# Designing a minibinder for a Rhabditina glutaredoxin domain

The most distinctive residue at this site is a loop threonine, which the starting minibinder approaches with both a helix and a loop of its own. The target is a glutaredoxin domain-containing protein from Rhabditina. All structures and binding effects here are inferred by computation, and none is measured.

Target sequence: MGGVTSKVNVDVVQEQVKKDPVVMYTKNSCTFCNKAKDLFSDVKVAYKEVNLDSLKEAQPQDYLGIVNGLVYTTRQTSVPQIFICGRFVGGFTELEALRNAGHLFEAIAQCTGENAPQE

Starting binder: MLEEFLEDTEGLTEEQKAILRKYVRAEERIFSFFIKEHGDLEDAEIAARRIRRFAREAKRQLREHGEFDENQFLYEEEAVEELEQ

In silico complex, binder last:
Amino acid sequence: MGGVTSKVNVDVVQEQVKKDPVVMYTKNSCTFCNKAKDLFSDVKVAYKEVNLDSLKEAQPQDYLGIVNGLVYTTRQTSVPQIFICGRFVGGFTELEALRNAGHLFEAIAQCTGENAPQE
Amino acid sequence: MLEEFLEDTEGLTEEQKAILRKYVRAEERIFSFFIKEHGDLEDAEIAARRIRRFAREAKRQLREHGEFDENQFLYEEEAVEELEQ
């Protein structure tokens, strides 16, 4: 079981990434975050953005525990961090590879029940 | 460990090497926290592999784009200090 402590809050991350088919953690002024947003816009995929700078402002006492929970879950210390159907895909490079391989909508369909779209 | 990331830095400026060292050191401090708190998951060998992977990606960005996008990094200095108590 991941660390459910004030220092490492894995449960909040796990609950968040399951709420929507696509969840992306971002920070302000992050170049690869913007590239990931552009990719999602180009293919018309909706996503839930969790902006960590906004989270820090809104929940300053919980913020670090959530970031630690994210890093514990993904083993990565940089954004964007992209989850599809609760599974960590990676950052922009991995998202782009998934799109270029023709598997992006297939991955999303795992939790939406839809087949690959007509793109 | 710190000297390891200075290998294969040919072509980087001194400023770029300083950026590389700053973030590799930060990565080392972060994973030291996880080793202390969650040792069965984050032992020293696993942490070393992650730091090397991080260093490779940072070098790639510096070589390909001339810079490392510091806004992508999850931890500010105060946060890293808080992990160390």

That threonine is target T77. Mutations always refer to the binder, and each mutant is built on and compared with the best design so far.

## E37D and N71L

With E37D and N71L, predicted binding is greatly diminished. Binder loop residue N71 hydrogen-bonds to the backbone of target S29, which leucine's side chain cannot do. On helix 2, the shorter D37 loses a faint contact with target K7. Binder D69 also loses a hydrogen bond to target T31, suggesting a loosened loop, though neither mutation is isolated.

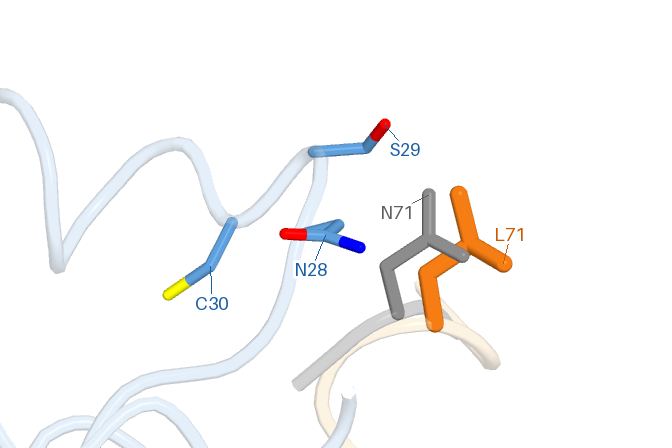
N71L beside target N28, S29 and C30, with the old side chain gray, the new one orange and target residues blue. Only one of the repeated predictions is pictured each time, with dashes for its possible hydrogen bonds; only those that persist from model to model count as bonds in the text.

## F34W and E42M

Modelled affinity following F34W and E42M decreases sharply. Tryptophan keeps the phenylalanine's partners, target V8, N68, V71 and Y72, but binder I30 and F33 lose contacts. Methionine on helix 3 still touches target R75, without glutamate's salt bridge. Crowding or the lost charge could be responsible.

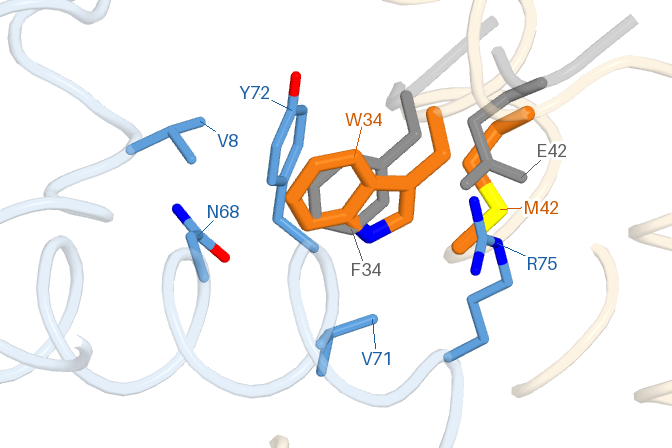
F34W and E42M with target V8, N68, V71, Y72 and R75.

## E76M

Given E76M, expected binding drops steeply. The binder's loop glutamate forms a salt bridge with target K56, and with neutral methionine the complex cannot be modelled reliably. That charge pair probably helps position the loop.

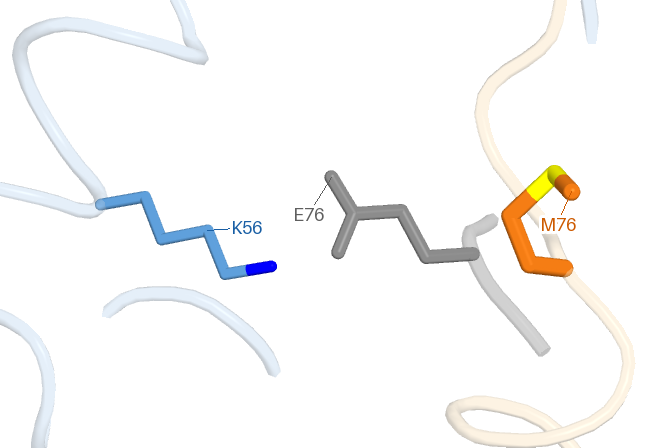
E76M near target K56.

## Y75M and E76K

Y75M with E76K leaves predicted binding much weaker, again with no trustworthy placement. Binder Y75 normally lies against target L64, V67 and V71 and hydrogen-bonds to N68. Methionine lacks its ring and hydroxyl, while lysine would put a positive charge by target K56. Either could hurt.

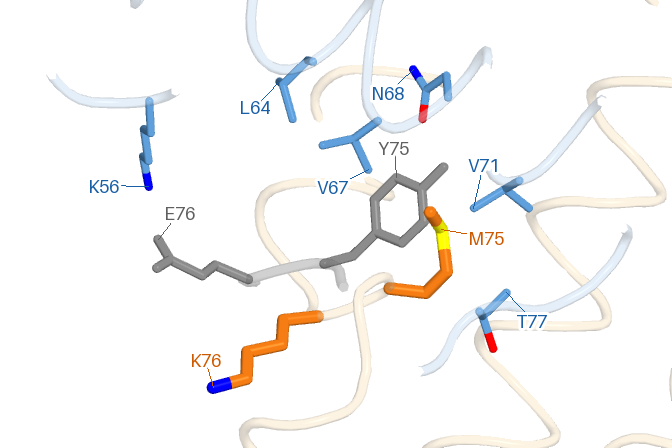
Y75M and E76K with target K56, L64, V67, N68, V71 and T77.

## A79R and E82K

Computed affinity after A79R and E82K, both on helix 4, falls a long way. Alanine only grazes target L64, whereas arginine reaches L64, V67 and N68, with a hydrogen bond to N68. Lysine keeps glutamate's contact with target L64. However, binder F33 and F34 leave target V8, and I30 leaves T77, so the gains may come at helix 2's expense.

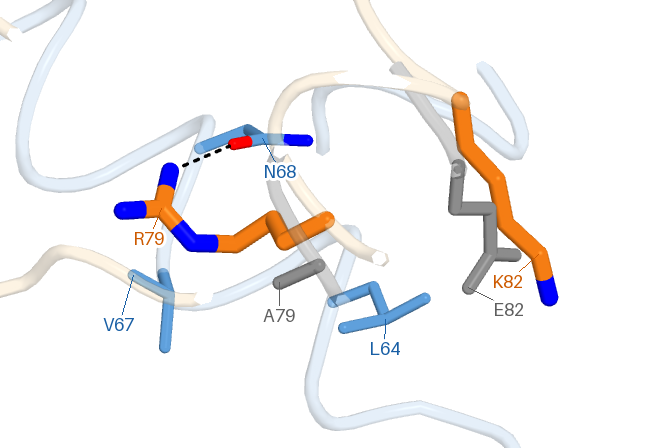
A79R and E82K beside target L64, V67 and N68.

## E27N and H38K

Given E27N and H38K, predicted binding rises, and both are carried forward in the new best design so far. On helix 2, asparagine keeps glutamate's hydrogen bond to target T77 without the charge. Lysine retains histidine's contact with target Y72 and also reaches V8, while binder F31 picks up target R75. The helix may sit more snugly, but neither mutation can take sole credit.

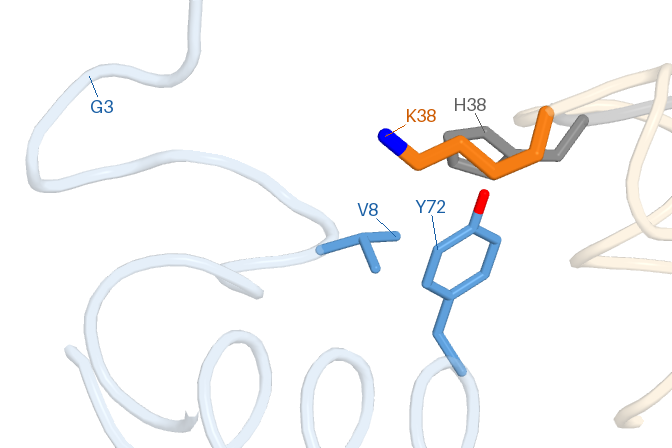
H38K with target G3, V8 and Y72.

## L74Q and E82F

With L74Q and E82F, modelled binding is heavily reduced. Glutamine preserves the binder loop's backbone hydrogen bond to target T77 and adds a bond to the Q76 backbone, but trades contact with S78 for L52. Phenylalanine reaches target K7 as well as L64. Meanwhile, binder I30 and F31 come off target T77, which may outweigh the additions.

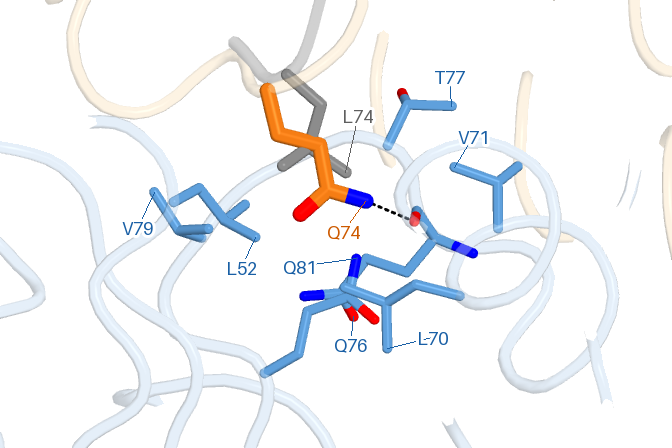
L74Q among target L52, Q76, T77 and V79.

## F34L

Predicted affinity following F34L is roughly maintained, so F34 stays. Leucine touches target V8, N68, V71 and Y72 just as phenylalanine does. This patch seems to accept a hydrophobic side chain without needing a ring.

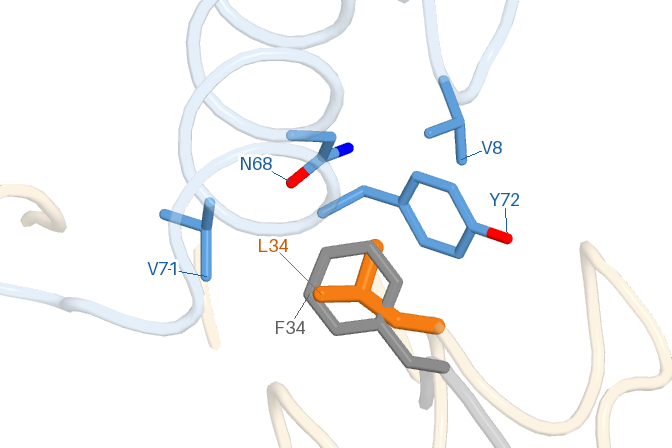
F34L against target V8, N68, V71 and Y72.

## I30V

Given I30V, expected binding stays about level, and the mutation is not kept. Isoleucine on helix 2 rests against target T77, while the shorter valine only brushes T77 and V71. That contact alone appears to matter little.

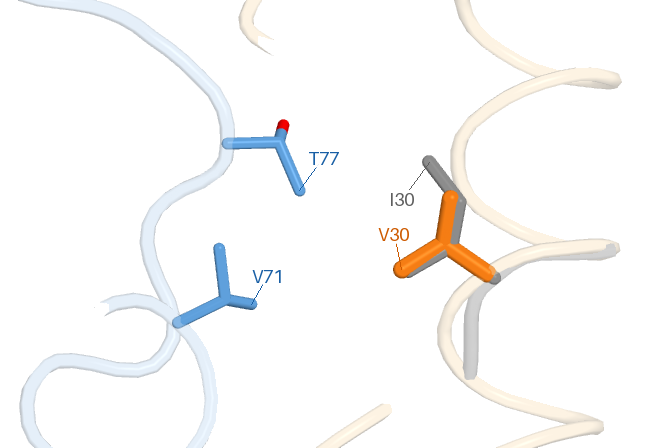
I30V near target V71 and T77.

## L83H

L83H leaves computed binding much diminished. Leucine on helix 4 leans on target L64, but histidine finds no lasting partner, and binder E82 loses L64 too. The more polar ring is probably a poor match for that greasy surface.

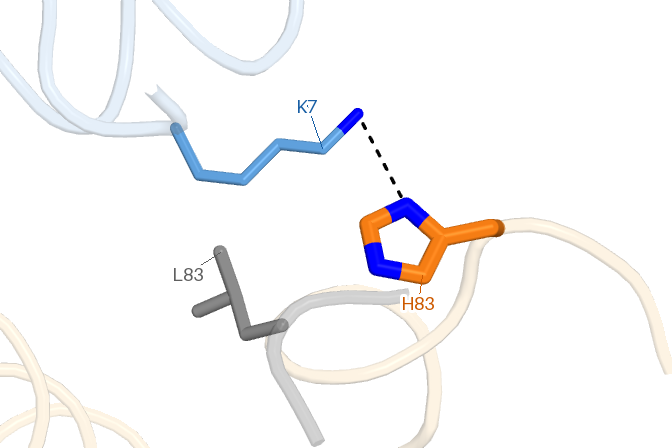
L83H and target K7, with the old binder superimposed on the new pose.

## F73I

Modelled affinity after F73I holds about steady, so F73 remains. The binder's loop phenylalanine lies against target T77, whereas isoleucine only skims T77 and K27. Close ring contact seems dispensable here.

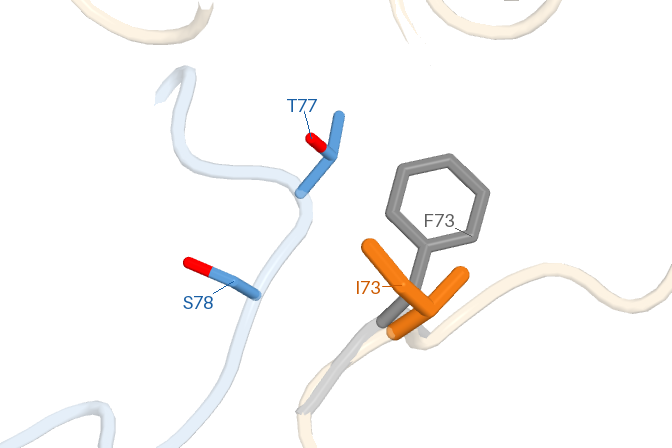
F73I beside target T77 and S78.

## R53A

With R53A, predicted binding hardly moves, and the arginine is retained. Alanine removes a salt bridge from helix 3 to target E94 and puts nothing in its place. Evidently, charge pairs need not all contribute equally.

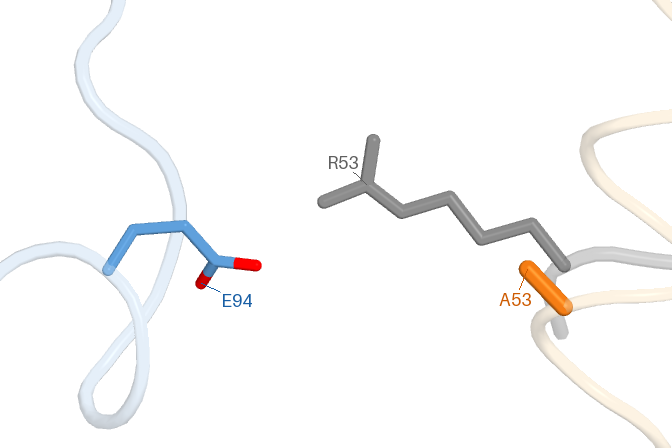
R53A near target E94.

## Y75F

Y75F greatly weakens predicted binding. The ring still meets target L64, V67 and V71, but removing the hydroxyl removes the hydrogen bond to N68. Binder E82 also slips off target L64. Since only an oxygen is deleted, this is good evidence that the hydroxyl helps seat the loop.

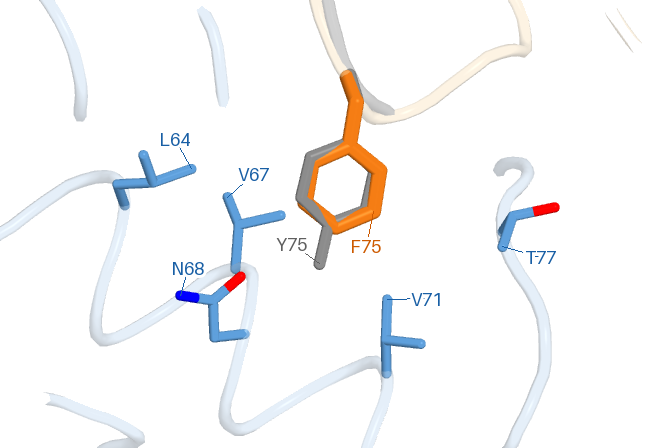
Y75F with target L64, V67, N68, V71 and T77.

## F34Y and E37D

Expected affinity following F34Y and E37D decreases. Tyrosine keeps the ring's contacts and adds a hydrogen bond to the backbone of target N68. Binder E37 forms a salt bridge with target K7 in the best design so far, and the shorter aspartate loses it. Lost reach or an awkwardly placed hydroxyl could explain the decline.

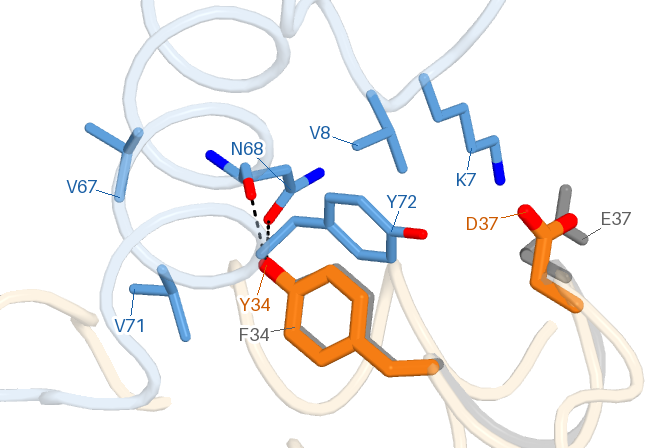
F34Y and E37D with target K7, V8, N68, V71 and Y72.

## E42G and F73Y

Given E42G and F73Y, modelled binding drops. Binder position 42 now has no stable target contact with either residue, and tyrosine meets target T77 as phenylalanine does. Binder I30 loses T77, but the contacts explain little. Glycine might destabilize helix 3.

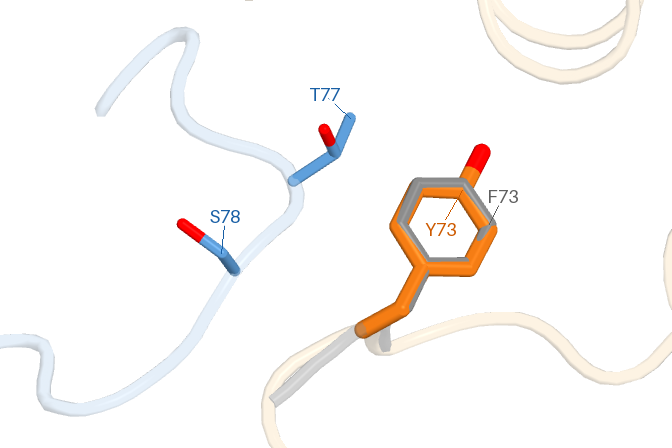
F73Y beside target T77 and S78.

## L41M

With L41M, computed binding is essentially preserved, and leucine stays. In this background, neither side chain on helix 3 holds a contact with the target, which fits the neutral result.

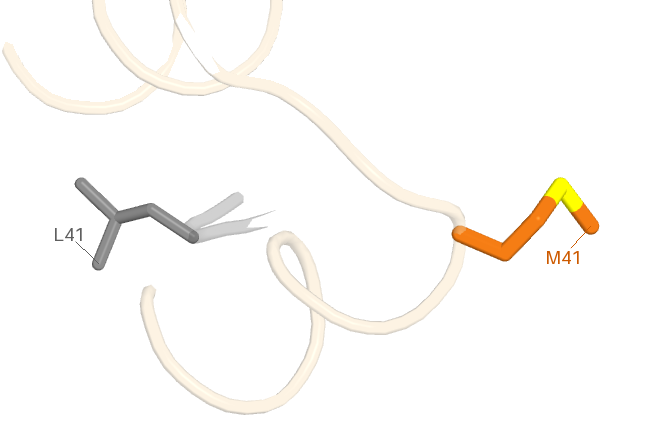
L41M, with the old binder superimposed on the new pose and no target residue close enough to draw.

## R50A

Predicted affinity following R50A increases, and the mutation is kept. Both arginine and alanine on helix 3 touch target R75, but alanine does so without bringing a second positive charge. Relief of repulsion is the likely reason. Binder Q72 also gains side-on contact with target V79.

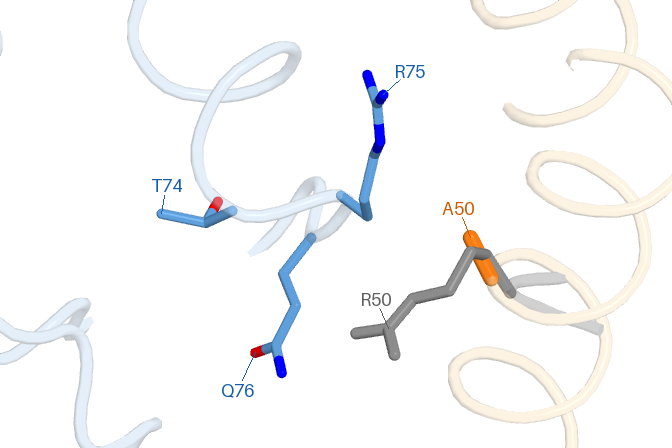
R50A near target T74, R75 and Q76.

## What this target wants from a binder

The best design overall carries E27N, H38K and R50A. It is predicted to bind far better than the start, with a confidently modelled interface.

Final binder: MLEEFLEDTEGLTEEQKAILRKYVRANERIFSFFIKEKGDLEDAEIAARAIRRFAREAKRQLREHGEFDENQFLYEEEAVEELEQ

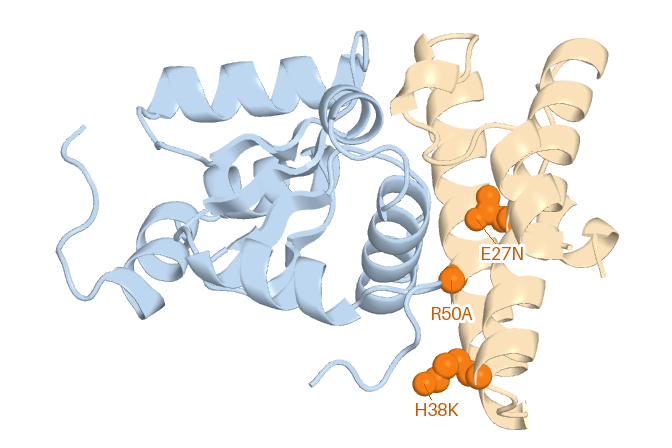
The final complex, with the target pale blue, the binder pale orange and side chains that differ from the start as orange spheres.

The predictions favor a binder loop that pairs backbone to backbone with the target, Q72 with target V79 and L74 with target T77. Binder D69 and N71 add hydrogen bonds to target T31 and S29. The clearest side-chain preferences are tyrosine at binder 75, with its hydroxyl on target N68, an acid at 76 facing target K56, and leucine at 83 against target L64.

On helix 2, they favor phenylalanine or leucine at 34 for the patch around target V8, V71 and Y72, and N27 together with K38. At binder 50, a small neutral residue suits target R75. Binder positions 30, 41, 53 and 73 tolerate the single substitutions tried.

The predictions argue against removing the loop's polar anchors, putting histidine at binder 83, or placing positive charge beside target R75. Be wary, too, of combinations that gain new contacts while pulling helix 2 away from target V8 and T77.